# Fitting a minibinder to a DUF4911 domain protein

How can a small protein cover exposed aromatic and aliphatic side chains while also accommodating the charges around them? That was the problem posed by this site on the DUF4911 domain-containing protein from Syntrophotalea acetylenica, a largely helical surface mixing oily and acidic residues. All structures and outcomes here were computed, and none was measured.

Target sequence: MLDKRWYVVSRRDIGYLRFILESYDGLLFMRTVDAATGTIEVGFHPSRRQDALALLHALSDEVGLAPADPPRLTDPPVV

The starting minibinder, 85 residues long: QSEIEIYKKRFKRHYKIQKKIYGSNFSEERLERFLSRHLKIIELSLDIEFSEEERKRLIKLGVENRGEENWVEKFFEKVRILASR

Folding the sequences together gives this model.
């Protein structure tokens, strides 16, 4: 059971985000949920929540990560 | 040139976060991968390509000089020189 967060981000920054997140072995995953709006889904194990959220906070300072609501077609995040 | 300063700032931040998350598990091998990953980010962002020899030399420079007071500054000075040719 994974924690999930959703963000809207500029499409030009998705490549950077993917590259930087992959450098954190097994901490979190990312996928694009809606390419037109730049909506991404980020998932992580609850035991890694603090580290994952701290990293996402740092990335929001580097690129404009705007928190978004869960998409209606996917399960809501489990907190 | 100002773009490289942005990536240097991001590099320093992520290096600190990596060391915090991995602690004693931040091995030399992990540092090599971290350096390689950030060089690729720079290549893609600036639309340049370092040669295999240049990448190996840059990674070796970072690995050998880590722990010195200004090693990141020296690393990015070399990156800037190679990126500007």
């Amino acid at each position: 059971m994974l924690d999930k967060r959703w963000y809207v981000v500029s499409r030009r920054d998705i490549g950077y985000l993917r590259f930087i997140l992959e450098s954190y072995d097994g901490l979190l995953f990312m996928r694009t949920v809606d390419a037109a709006t730049g909506t991404i889904e980020v998932g992580f194990h609850p035991s890694r929540r603090q580290d994952a959220l701290a990293l996402l906070h740092a990335l929001s300072d580097e690129v404009g990560l705007a928190p978004a609501d869960p998409p209606r077609l996917t399960d809501p995040p489990v907190v | 040139q100002s773009e490289i300063e942005i990536y240097k700032k991001r590099f320093k931040r992520h290096y600190k976060i990596q060391k915090k998350i991995y602690g004693s598990n931040f091995s030399e091998e992990r540092l090599e991968r971290f350096l390689s990953r950030h060089l690729k980010i720079i290549e893609l962002s600036l639309d340049i390509e370092f040669s295999e020899e240049e990448r190996k030399r840059l990674i070796k420079l970072g690995v050998e000089n880590r722990g010195e007071e200004n090693w990141v500054e020296k690393f990015f000075e070399k990156v800037r020189i190679l990126a500007s040719r």

The binder met the site with its first two helices. In each round, a script mutated the current lead, the best design up to that point.

## Round 1: Leu44Arg

Leu44Arg was predicted to match the current lead, here the starting design, and was not kept. Both side chains rested against target Phe19 from helix 2. Arginine has a hydrocarbon stem beneath its charged tip, which probably let it stand in for leucine.

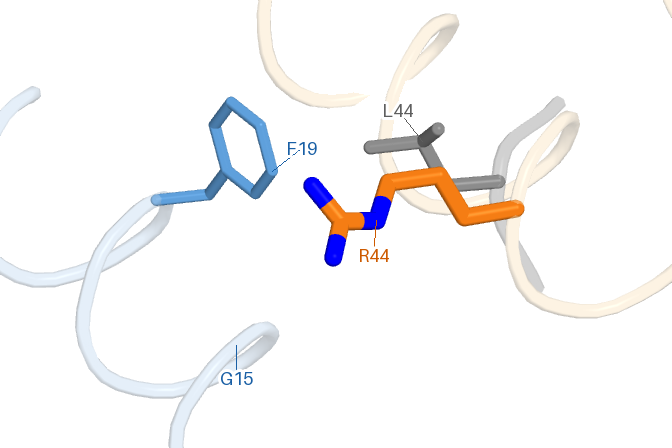
Leu44Arg near target Gly15 and Phe19, with the old side chain gray, the new one orange and target residues blue. These views use one predicted model apiece and draw its polar contacts as dashes; the text follows the consensus of the predictions, so the two can differ.

## Round 2: Arg10Val/Arg13Leu

Following Arg10Val/Arg13Leu, the binder was expected to bind far less tightly. In helix 1, Arg10 had lain against target Tyr16 and Glu62 and hydrogen-bonded to the Glu62 backbone, while Arg13 had formed a salt bridge with target Asp61. Neither replacement can make such side-chain bonds, but the variant could not be placed reliably, and blame could not be divided.

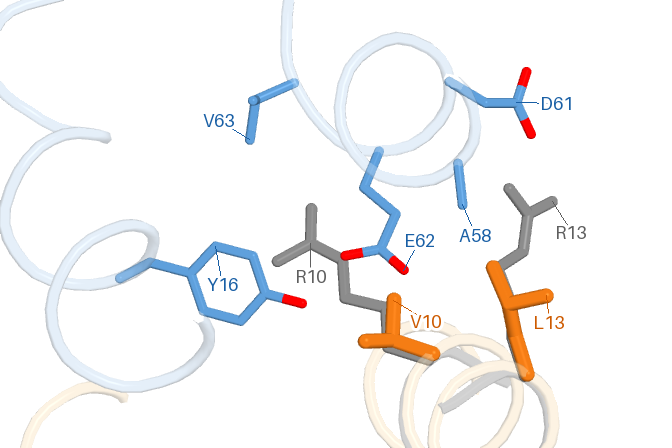
Arg10Val/Arg13Leu overlaid on the earlier pose, near target Tyr16, Asp61 and Glu62.

## Round 3: Glu3Ile/Ile17Leu

Glu3Ile/Ile17Leu was predicted to enhance affinity and became the current lead. Position 3 made no lasting target contact either way. In helix 1, Ile17 had touched only target Tyr24, whereas Leu17 also reached Ala54 and Leu55. Leucine branches farther from the backbone, which may suit this nonpolar patch, although neither mutation was tested alone.

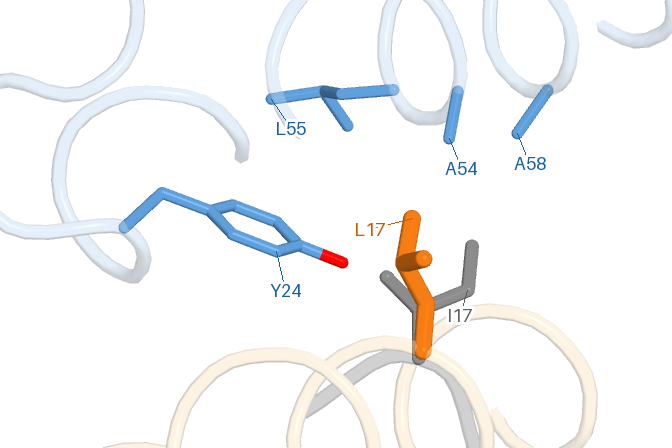
Ile17Leu beside target Tyr24, Ala54 and Leu55.

## Round 4: His14Ala/Tyr22Ser

His14Ala/Tyr22Ser was a far weaker predicted binder, with no dependable pose. His14 had touched target Ile20 and hydrogen-bonded to Tyr24 and Glu62. Binder Tyr22, farther along helix 1, had leaned on target Tyr24 and bonded to its backbone. Losing both rings plausibly removed packing and polar anchoring together.

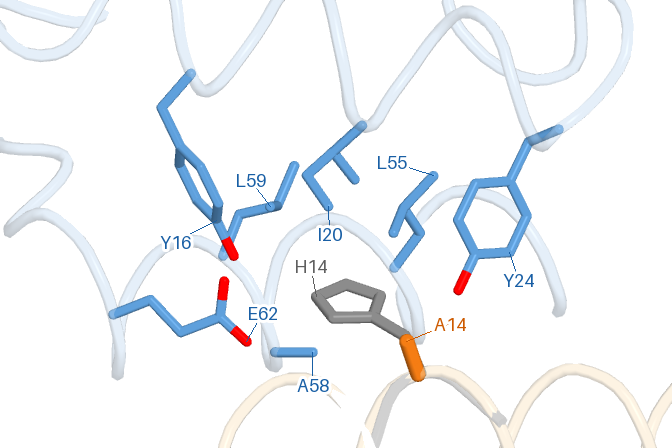
His14Ala overlaid on the earlier pose, near target Ile20, Tyr24 and Glu62.

## Round 5: Arg10Trp/Arg13Met

The Arg10Trp/Arg13Met variant was computed to bind much less tightly than the current lead. Trp10 still touched target Glu62 but lost the backbone hydrogen bond and the Tyr16 contact. Met13 kept target Ala58 but lost Asp61. Uncharged bulk seemed a poor substitute along this acidic edge, though either mutation could have been responsible.

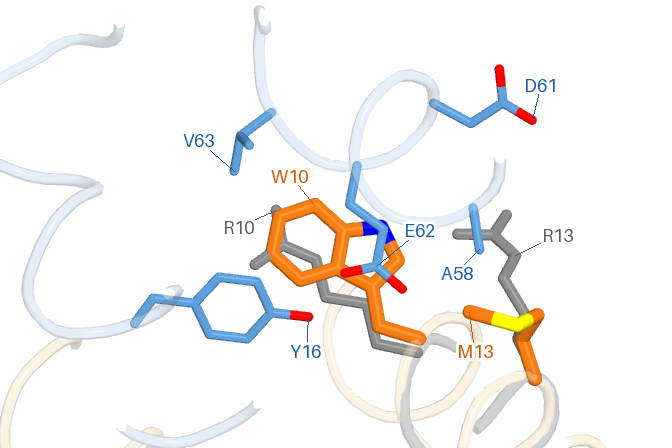
Arg10Trp/Arg13Met near target Tyr16, Ala58, Asp61 and Glu62.

## Round 6: His14Lys/Leu44Lys

His14Lys/Leu44Lys fell far short of the current lead in predicted binding and yielded no trustworthy pose. Lysine can only donate side-chain hydrogen bonds, whereas histidine's compact ring can donate and accept, which may have mattered between target Tyr24 and Glu62. Since position 44 had tolerated arginine beside target Phe19, His14Lys was the likelier, though unproven, cause.

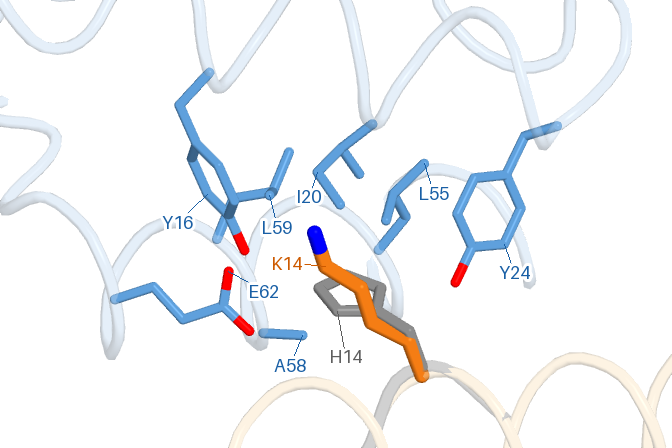
His14Lys overlaid on the earlier pose, near target Ile20, Tyr24 and Glu62.

## Round 7: Leu17Thr

After Leu17Thr, predicted binding was far weaker. Threonine retained target Tyr24 but no longer reached Ala54 or Leu55. This single mutation suggested that the patch needed nonpolar bulk, which a short side chain bearing a hydroxyl could not supply.

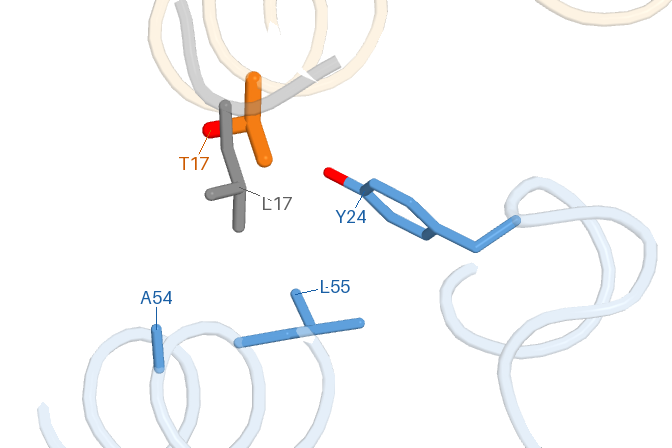
Leu17Thr beside target Tyr24, Ala54 and Leu55.

## Round 8: Gln18Asn

Gln18Asn was predicted to raise affinity and became the current lead. Shorter by a methylene, this helix 1 amide kept its hydrogen bond to the target Ser23 backbone and its contact with Tyr24, giving up a bond to the Ser23 side chain. Meanwhile, binder His14 gained packing and a backbone hydrogen bond with target Tyr24, and binder Arg37 settled against Ser23. The shorter side chain perhaps let its neighbors seat better.

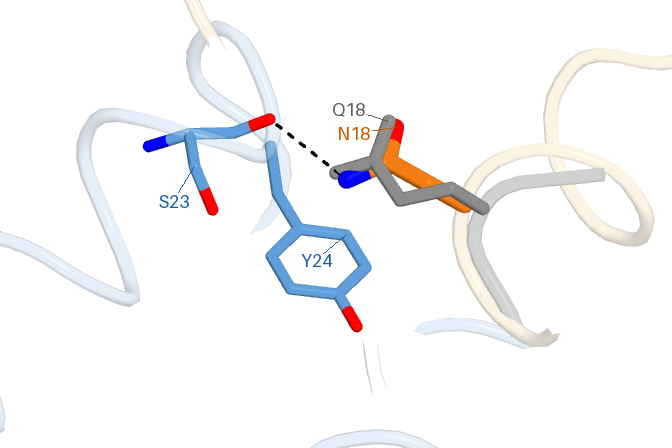
Gln18Asn beside target Ser23 and Tyr24.

## Round 9: Tyr22Leu/Ile41Glu

As a variant of the current lead, Tyr22Leu/Ile41Glu was a much weaker modelled binder. Leu22 touched target Tyr24 and Asp25 but could not reproduce tyrosine's hydrogen bond. In helix 2, Ile41 had spanned target Tyr16, Phe19 and Ile20, while Glu41 touched only Tyr16. A carboxylate is costly to dehydrate against such a surface, though both mutations may have contributed.

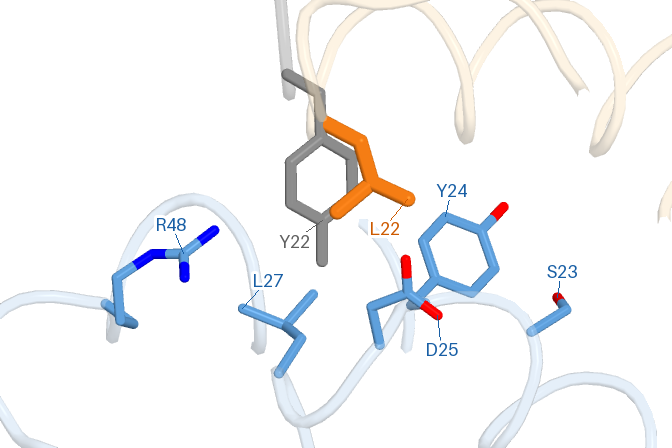
Tyr22Leu beside target Tyr24 and Asp25.

## Round 10: Leu17His/Asn18Tyr

The Leu17His/Asn18Tyr variant was expected to bind far less tightly. His17 touched the same target residues as leucine, but brought polar nitrogens to a nonpolar patch. Tyr18 exchanged the bond to the target Ser23 backbone for one to Asp25, and binder Arg13 lost its salt bridge. Either mutation might have spoiled the fit despite the contacts that remained.

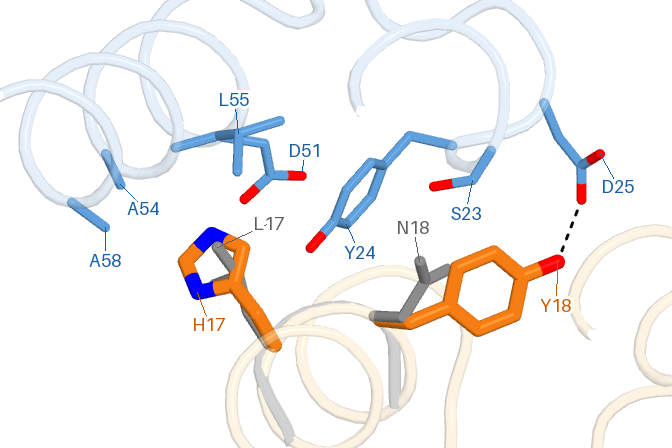
Leu17His/Asn18Tyr near target Ser23, Tyr24, Asp25, Ala54 and Leu55.

## Round 11: Arg10Ser

Arg10Ser greatly underperformed the current lead in predicted binding. Serine hydrogen-bonded to target Tyr16 and Glu62, but lost arginine's packing and its bond to the Glu62 backbone. Binder His14 also stopped packing against Glu62. Hydrogen bonding alone was apparently insufficient without arginine's reach and charge.

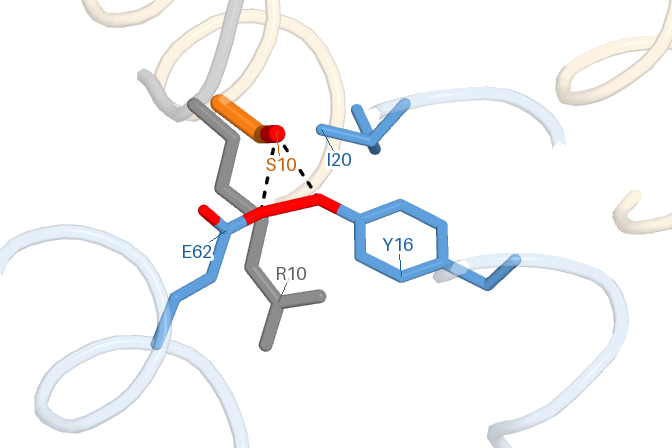
Arg10Ser near target Tyr16, Ile20 and Glu62.

## Round 12: Lys40Arg

Following Lys40Arg, the binder was expected to bind about as tightly as the current lead, which stayed unchanged. Both residues lay against target Phe19 from helix 2, presumably offering similar hydrocarbon stems to the ring.

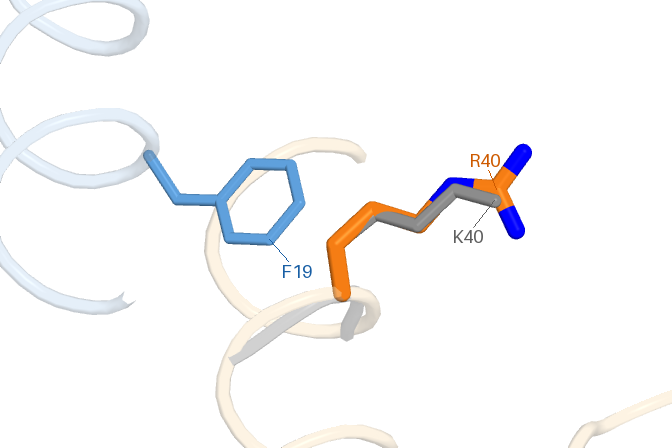
Lys40Arg beside target Phe19.

## Round 13: Arg10Ile/Tyr22Asn

Arg10Ile/Tyr22Asn was predicted to reduce affinity. Ile10 kept target Tyr16 but lost Glu62. Asn22 preserved the bond to the target Tyr24 backbone and added one to Arg48, but gave up the ring packing. The decline was milder than with Arg10Ser, perhaps because some packing at position 10 survived or because Asn22 compensated.

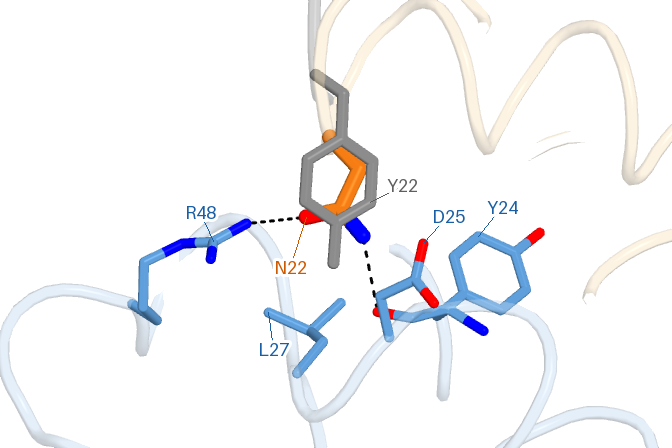
Tyr22Asn near target Tyr24 and Arg48.

## Round 14: Arg13Asn

Arg13Asn was predicted to be about as effective a binder as the current lead and was not kept. Asparagine made no persistent target contact, surrendering both Ala58 and the Asp61 salt bridge. Water competes well for exposed charges, so that bridge may have been worth little. This pointed toward position 10 as the main problem in rounds 2 and 5.

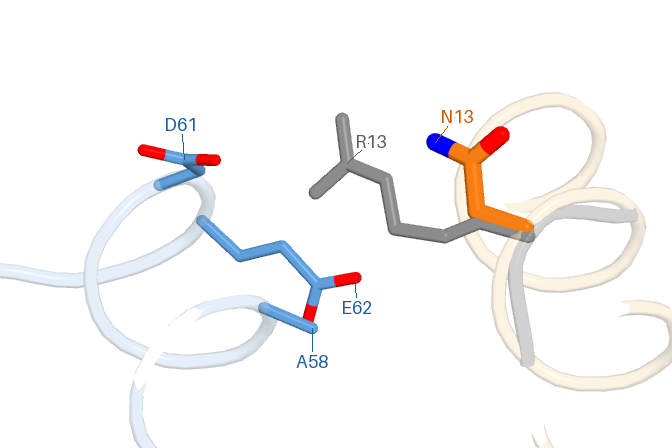
Arg13Asn near target Ala58 and Asp61.

## Round 15: Tyr7Trp/Lys40Arg

The Tyr7Trp/Lys40Arg variant appeared, in the predictions, to bind about as tightly as the current lead and did not replace it. Trp7, in helix 1, met target Tyr16 as tyrosine had, and Arg40 again met Phe19. Binder His38 gained target Ile20 while Arg10 lost Tyr16, so the larger ring seemingly just redistributed the packing.

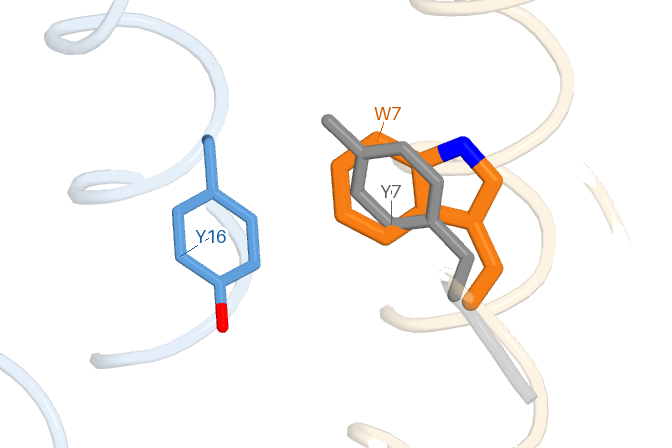
Tyr7Trp beside target Tyr16.

## Round 16: Arg30Asn/Lys40Leu

Arg30Asn/Lys40Leu roughly matched the current lead in predicted binding and was also set aside. Helix 2 lost the salt bridge from Arg30 to target Asp25, which Asn30 only grazed, while Leu40 maintained the contact with target Phe19. Neither positive charge seemed essential, possibly because binder Arg33 also served Asp25 and Phe19 mainly needed hydrocarbon.

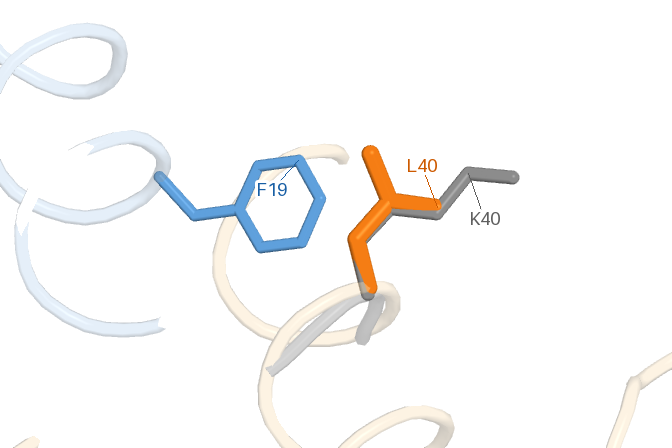
Lys40Leu beside target Phe19.

## Round 17: Ile21Trp/Ile41Glu

Following Ile21Trp/Ile41Glu, the binder was expected to bind far less tightly. Trp21, in helix 1, kept target Tyr24 and Asp51, added Leu27 and Arg48, and bonded to the Asp25 backbone. Glu41, however, again lost target Phe19 and Ile20. Its presence in both this variant and round 9 made it the prime suspect, although it was never tested alone.

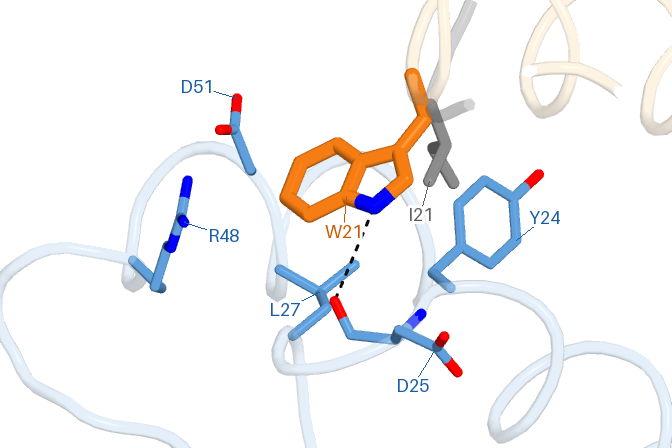
Ile21Trp near target Tyr24, Leu27, Arg48 and Asp51, with the old binder overlaid on the new pose.

## The resulting design

The best design came from round 8 and carried Glu3Ile/Ile17Leu/Gln18Asn. It was predicted to bind far better than the starting design, with a confidently modelled interface.

Final sequence: QSIIEIYKKRFKRHYKLNKKIYGSNFSEERLERFLSRHLKIIELSLDIEFSEEERKRLIKLGVENRGEENWVEKFFEKVRILASR

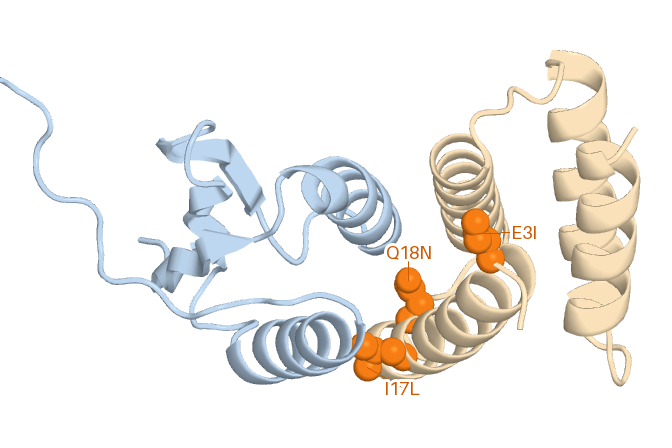
The final complex, with the target pale blue, the binder pale orange and side chains that differ from the start as orange spheres.

## What this target wants

The predictions favored leucine at binder position 17, covering target Tyr24, Ala54 and Leu55, and a short amide at 18, bonding to the target Ser23 backbone. They favored arginine at 10, reaching target Glu62. Paired mutations gave less direct support for histidine at 14, linking target Tyr24 and Glu62, tyrosine at 22 beside Tyr24, and isoleucine at 41 against target Tyr16, Phe19 and Ile20.

Other binder positions looked more forgiving. Position 7 accepted either aromatic residue tried, 40 and 44 accepted leucine or a long basic side chain against target Phe19, and the salt bridges from 13 and 30 each appeared dispensable.

The predictions argued against replacing binder Arg10 or His14, putting polar residues at 17, or placing an acid at 41. Overall, they favored close nonpolar packing with well-placed hydrogen bonds, and extra contacts did not reliably make up for disturbing it.